User: The target is a DnaD domain-containing protein from Bacillota: MKNKIYNEPYFDRIGWILENIEKSQLTSIEALVVLQLEHMQKNKIPFDLDVLARRCKVDVELIDLILESLRAKDYLCIEVQTSTIVYDLEGLFDHPETLATTDEEVFRIFEQEFGRPLSSTEIDKLIDWLKNAGAQFCIHALREAVMYRKLSFGYIDKVLSQWLKSGVTLEQLNEGRRNDDAND
The starting design is a 72-residue minibinder: SSSSSSSSRRLRRRYRRRARLRRASRIGLRELQAIAKKLERGGLSEAEAAELQREYARLAEEVNAILRELKQ
Where do they meet?

Advisor: The binder's two helices lie across a largely acidic surface. Its arginine-rich first helix faces target residues Asp64, Glu68, Glu104, Glu111 and Asp124, along with nonpolar Leu49, Phe107 and Ile123. Its second helix follows the target's strand and loop from Ile78 to Thr84. Every structure and outcome here is computed, and none is measured.

User: Take the starting design as the parent sequence. If it acquires p.Arg18Ile + p.Gln53Met + p.Asn64Gln + p.Lys71Arg, which way does binding move?

Advisor: Sharply downward, by prediction. In the binder's first helix, Arg18 and the unchanged Arg22 both lose salt bridges to target Glu68. In the second, Met53 and Gln64 fail to keep the hydrogen bonds to the backbone of target Thr82 and Val80, while position 71 stays marginal. Lost polar contacts are a plausible cause, but no single replacement can be blamed.

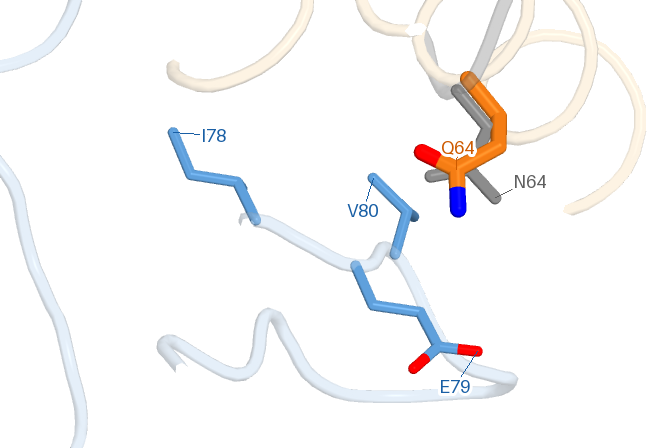
The p.Asn64Gln replacement beside target Ile78, Glu79 and Val80, with the old side chain gray, the new one orange and target residues blue. Here and below, any dashes link polar atoms that lie close in one sampled model; only those that persist from model to model count as bonds in the text.

User: Does the p.Tyr15Arg variant show enhanced affinity over the parent sequence?

Advisor: No, predicted affinity is diminished. Binder Tyr15, in the first helix, rests against target Phe107, Glu111, Leu118 and Ile123, hydrogen bonding to Glu111 and the Leu118 backbone. Arginine keeps the Phe107 contact and pairs with Glu104 and Glu111, but charge apparently cannot make up for the ring's fit and its hydroxyl.

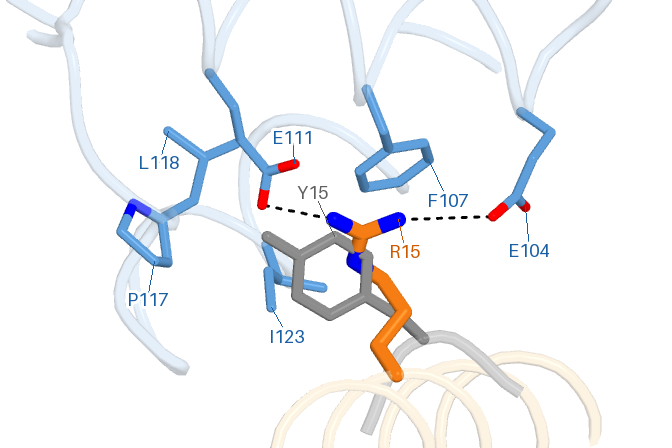
The p.Tyr15Arg replacement near target Glu104, Phe107, Glu111, Leu118 and Ile123.

User: Estimate whether p.Ser25Phe improves, impairs or maintains binding.

Advisor: It likely improves binding in the model, and joins the parent sequence. Neither residue at this first-helix position touches the target consistently, so direct contacts do not explain the gain. Elsewhere, binder Arg18 gains a salt bridge to target Glu104, and binder Arg30 leaves target Val60.

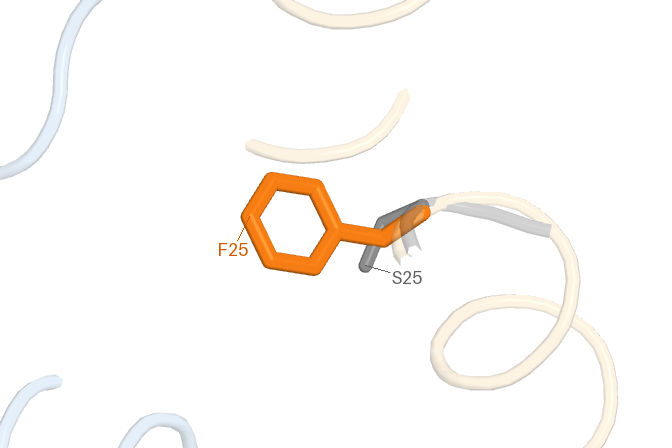
The p.Ser25Phe replacement, with no target residue close enough to draw.

User: Does p.Arg16Tyr improve binding to the target?

Advisor: No, it is predicted to be roughly neutral and is not kept at this step. Binder Arg16 has no lasting contact, whereas tyrosine lies against target Ile123. The neighboring binder Tyr15 loses its packing with target Leu118, which may offset that addition.

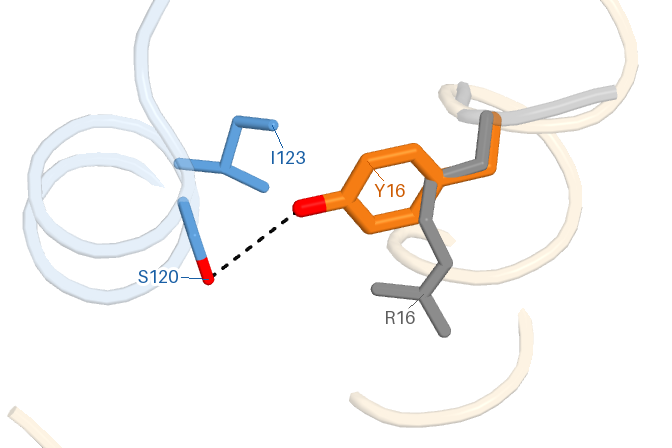
The p.Arg16Tyr replacement beside target Ser120 and Ile123.

User: Is it correct to say that p.Tyr15Lys + p.Arg30Glu + p.Tyr56Arg + p.Leu67Ile outperforms the parent sequence?

Advisor: Incorrect; it is predicted to underperform badly, and its position on the target is too uncertain to read new contacts. The binder gives up the Tyr15 ring, the Tyr56 ring on target Val80, Thr82 and Ser83, and the Arg30 salt bridge to target Asp50, which glutamate could repel. Leu67, by target Arg71 and Ile78, also changes shape. These effects cannot be separated.

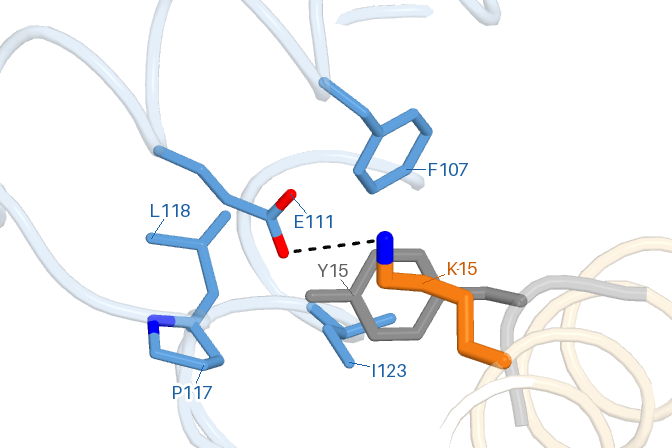
The p.Tyr15Lys replacement with target Phe107, Glu111, Leu118 and Ile123.

User: If the parent sequence acquires p.Leu11Tyr, which way does binding move?

Advisor: Probably nowhere; the prediction stays flat, and leucine remains. Both side chains reach from the binder's first helix to target Phe107 and Ile127, so the larger ring seems to do the same nonpolar job.

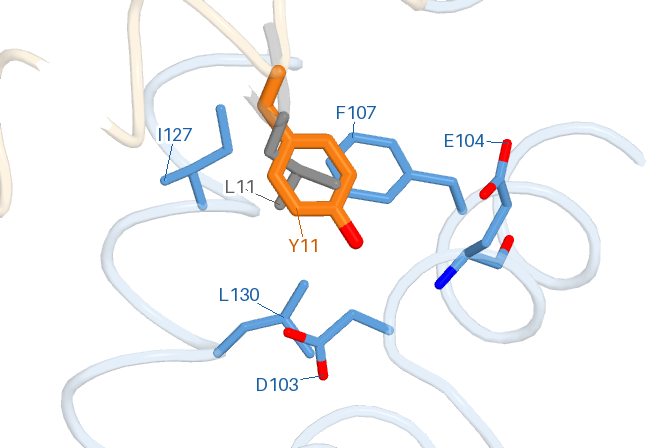
The p.Leu11Tyr replacement near target Phe107, Ile127 and Leu130.

User: Does p.Arg22Lys enhance affinity?

Advisor: No, predicted affinity is greatly diminished. Binder Arg22, midway along the first helix, lies across target Asp64, Leu65 and Glu68 and forms a salt bridge with Glu68. Lysine still touches Glu68 but pairs with Glu111 instead, and binder Arg26 slips off target Leu49 and Val60. Since the charge is unchanged, arginine's reach and broad, flat tip probably matter.

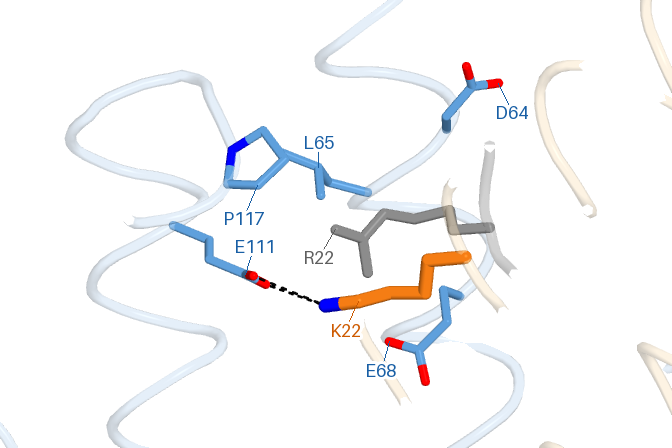
The p.Arg22Lys replacement among target Asp64, Leu65, Glu68 and Glu111.

User: Would p.Leu29Val improve, impair or maintain binding?

Advisor: It is predicted to improve binding and is carried forward. Valine meets the same nonpolar target residues as leucine: Phe47, Leu49 and Ile85. One helical turn away, binder Phe25 now reaches target Leu49, so the smaller side chain may let the first helix settle more closely.

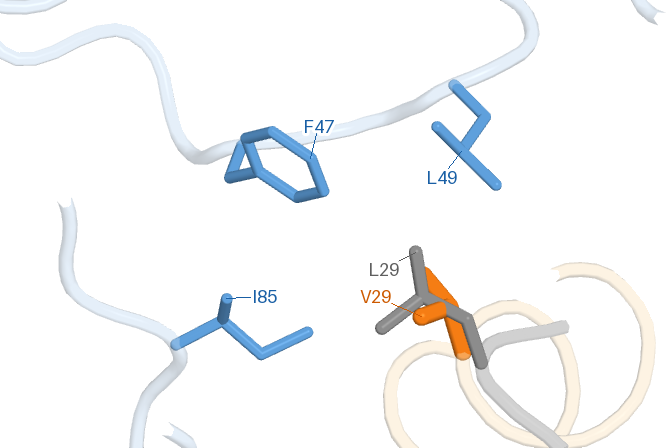
The p.Leu29Val replacement against target Phe47, Leu49 and Ile85.

User: Does p.Ser8Gly improve binding?

Advisor: No, the modelled effect is roughly neutral, and the parent sequence stands. Near the start of the binder's first helix, serine and glycine alike only graze target Ile127.

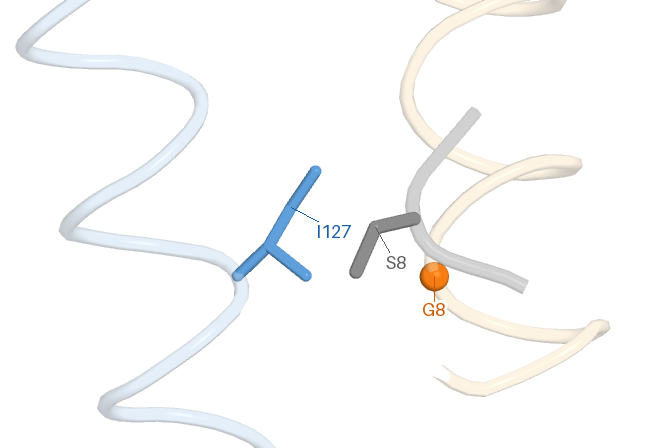
The p.Ser8Gly replacement near target Ile127.

User: Is it correct that p.Ser8Gly + p.Arg16Tyr + p.Arg30Gln + p.Tyr56Trp outperforms the parent sequence?

Advisor: Correct; it is predicted to bind better, and all four replacements are carried forward. In the binder's second helix, Trp56 keeps tyrosine's packing with target Val80, Thr82 and Ser83 and extends it to Thr84 and Ile85. Its backbone hydrogen-bond partners are Gln81 and Thr82, where tyrosine's is Thr84. Binder Tyr16 hydrogen bonds to target Ser120 and covers Ile123, Gln30 trades the salt bridge with target Asp50 for a hydrogen bond, and Gly8 stays peripheral.

The broader ring is an attractive explanation, especially as Gly8 and Tyr16 are each neutral alone, but this step isolates none of the replacements.

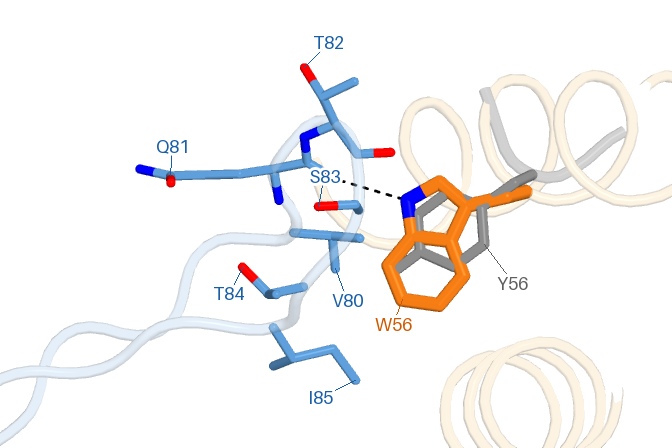
The p.Tyr56Trp replacement along target residues Val80 to Ile85.

User: With p.Glu69Ala, which way does binding move?

Advisor: Probably nowhere, according to the prediction, so glutamate stays. This position late in the binder's second helix makes no lasting target contact with either side chain.

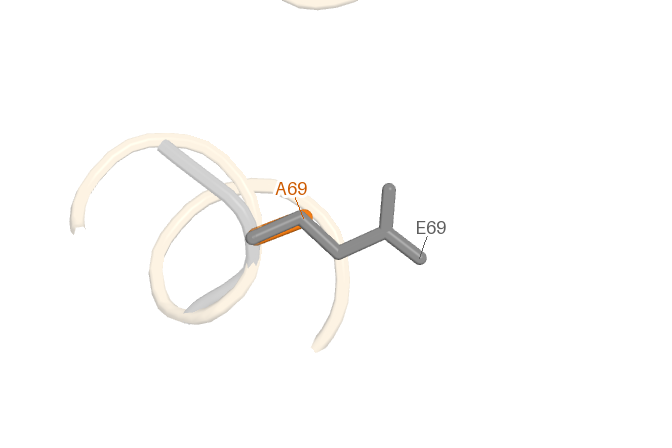
The p.Glu69Ala replacement, with no target residue near enough to show.

User: Does the p.Gln33Met variant show enhanced affinity?

Advisor: No, predicted affinity is comparable, and it is not adopted. Binder Gln33, in the first helix, hydrogen bonds to target Asp48 and the Leu49 backbone. Methionine loses those bonds and only brushes the loop, while binder Gln30 lets go of target Asp50. The contacts do not explain why this costs so little.

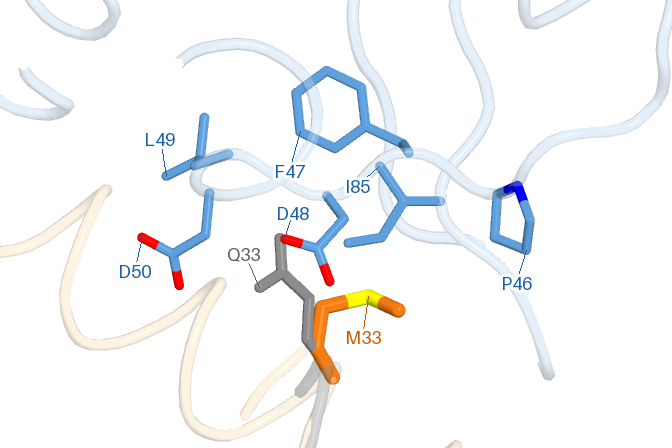
The p.Gln33Met replacement beside target Phe47, Asp48, Leu49 and Asp50.

User: Estimate whether p.Trp56His improves, impairs or maintains binding.

Advisor: It likely impairs binding in the model. Histidine keeps a hydrogen bond to the target's Thr82 backbone and touches Ser83, but loses the packing with Val80, Thr84 and Ile85. A small, polar ring seems to cover too little of this surface.

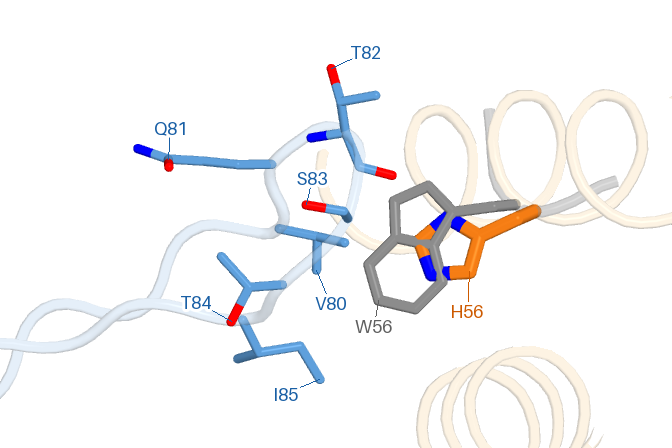
The p.Trp56His replacement along target residues Val80 to Ile85.

User: Does p.Ser2Asn + p.Gly8Phe + p.Arg14Tyr + p.Arg22Lys improve binding?

Advisor: No, predicted binding is worse. Binder Phe8 gains packing with target Ile127 and Lys131, but Asn2, in the N-terminal tail, loses serine's hydrogen bond to target Asp128. Tyr14 exchanges a salt bridge with target Glu104 for a hydrogen bond to Arg108, and Lys22 again lacks the Glu68 bridge. Lys22 is a suspect because it is harmful alone, though the others' shares are unknown.

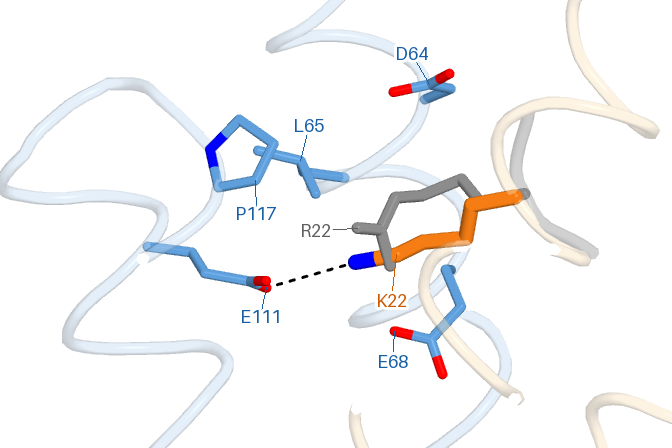
The p.Arg22Lys replacement with target Asp64, Leu65, Glu68 and Glu111.

User: Is it correct that p.Arg12Tyr + p.Arg14Ile + p.Asn64Leu + p.Leu67Asn outperforms the parent sequence?

Advisor: Incorrect; it falls far behind in the prediction. The binder's first helix loses its salt bridges from positions 12 and 14 to target Asp124 and Glu104, although Tyr12 finds Ile123 and Ile127. In the second helix, Leu64 touches target Val80 without asparagine's backbone hydrogen bond, and Asn67 bonds to target Arg71 but leaves Ile78. Together, the replacements seem to match these surfaces poorly in polarity.

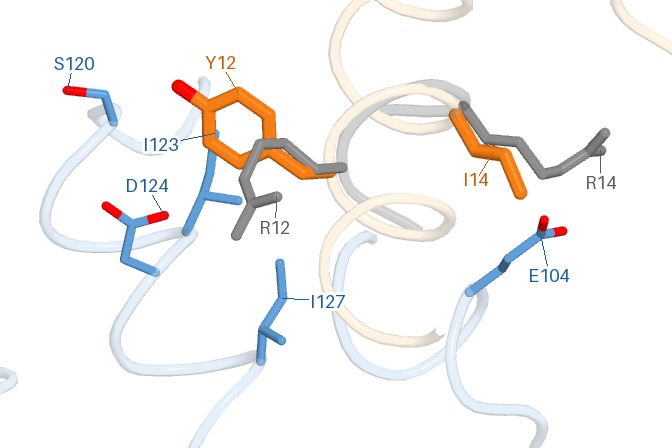
The p.Arg12Tyr + p.Arg14Ile replacements near target Glu104, Ile123, Asp124 and Ile127.

User: If the parent sequence acquires p.Ser3Ala, where does binding go?

Advisor: It is expected to stay flat, and serine remains. In the binder's tail, Ser3 skims target Asp124 and Ile127, while alanine sits against Asp124. A methyl group beside an acid presumably adds little.

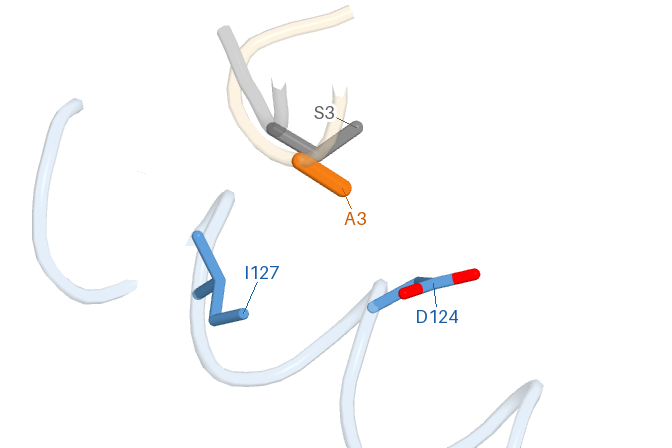
The p.Ser3Ala replacement near target Asp124 and Ile127.

User: Does p.Leu67Ile enhance affinity?

Advisor: No, computed affinity is comparable, so leucine stays. Isoleucine keeps the second helix's contact with target Ile78 but loses the packing and backbone hydrogen bond with target Arg71. This suggests that the Arg71 contact is dispensable, and that this replacement alone does not explain the uncertain complex in the fifth step.

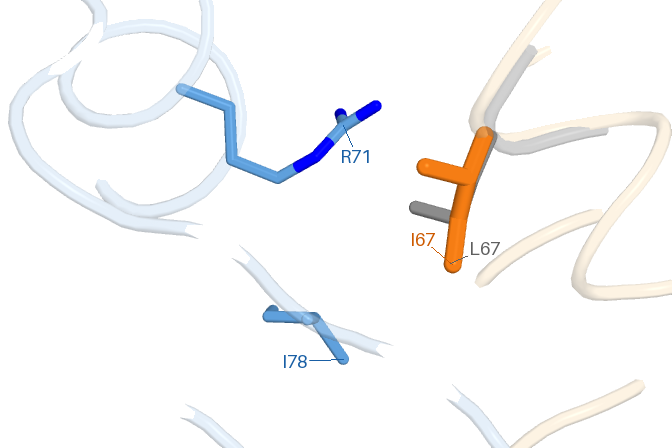
The p.Leu67Ile replacement beside target Arg71 and Ile78.

User: Would p.Lys71Leu improve, impair or maintain binding?

Advisor: It likely maintains predicted binding and is not retained. At the end of the second helix, binder Lys71 forms a salt bridge with target Asp74 and a hydrogen bond to the backbone of target Arg71. Leucine keeps only the packing against Arg71. Those polar contacts may be too exposed to water to contribute much.

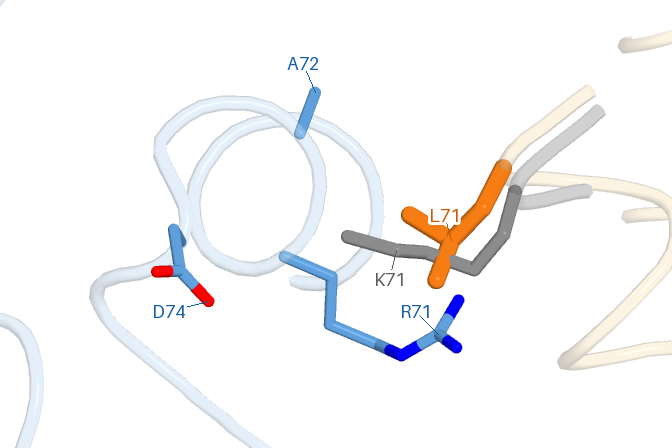
The p.Lys71Leu replacement near target Arg71, Ala72 and Asp74.

User: Which design is best overall?

Advisor: The parent sequence from the tenth step, which carries p.Ser8Gly + p.Arg16Tyr + p.Ser25Phe + p.Leu29Val + p.Arg30Gln + p.Tyr56Trp. It is predicted to bind far better than the starting design, with a confidently modelled interface.

Its sequence is: SSSSSSSGRRLRRRYYRRARLRRAFRIGVQELQAIAKKLERGGLSEAEAAELQREWARLAEEVNAILRELKQ

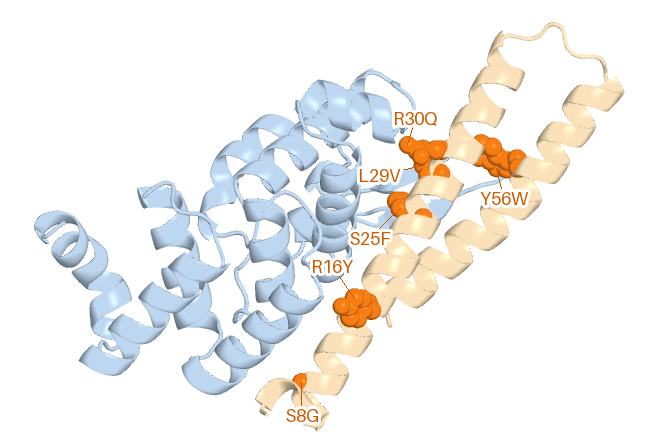
The whole final complex, with the target pale blue, the binder pale orange and side chains that differ from the start as orange spheres.

User: What does this target want from a binder?

Advisor: The predictions favor an arginine-rich helix along the acidic surface, supported by well-fitted aromatic rings. The clearest preferences are binder Arg22 across target Asp64, Leu65 and Glu68, binder Tyr15 between target Phe107, Glu111, Leu118 and Ile123, and a large ring such as binder Trp56 over target Val80 to Ile85. Near target Leu49, they favor bulky Phe25 with compact Val29 on the binder.

Binder Arg12, Arg14 and Arg18 pair with target acids, and Asn64 bonds to the target's Val80 backbone. They look worth keeping, though they change only in combinations. Binder Arg26 holds target Asp64 but is never varied. Binder positions 3, 8, 11, 33, 67, 69 and 71 tolerate the single replacements tried.

The predictions argue against a basic residue at binder position 15, lysine at 22, histidine at 56, and removing several polar contacts at once. Positive charge alone appears insufficient on this acidic target, because each side chain also needs the shape to fit its site.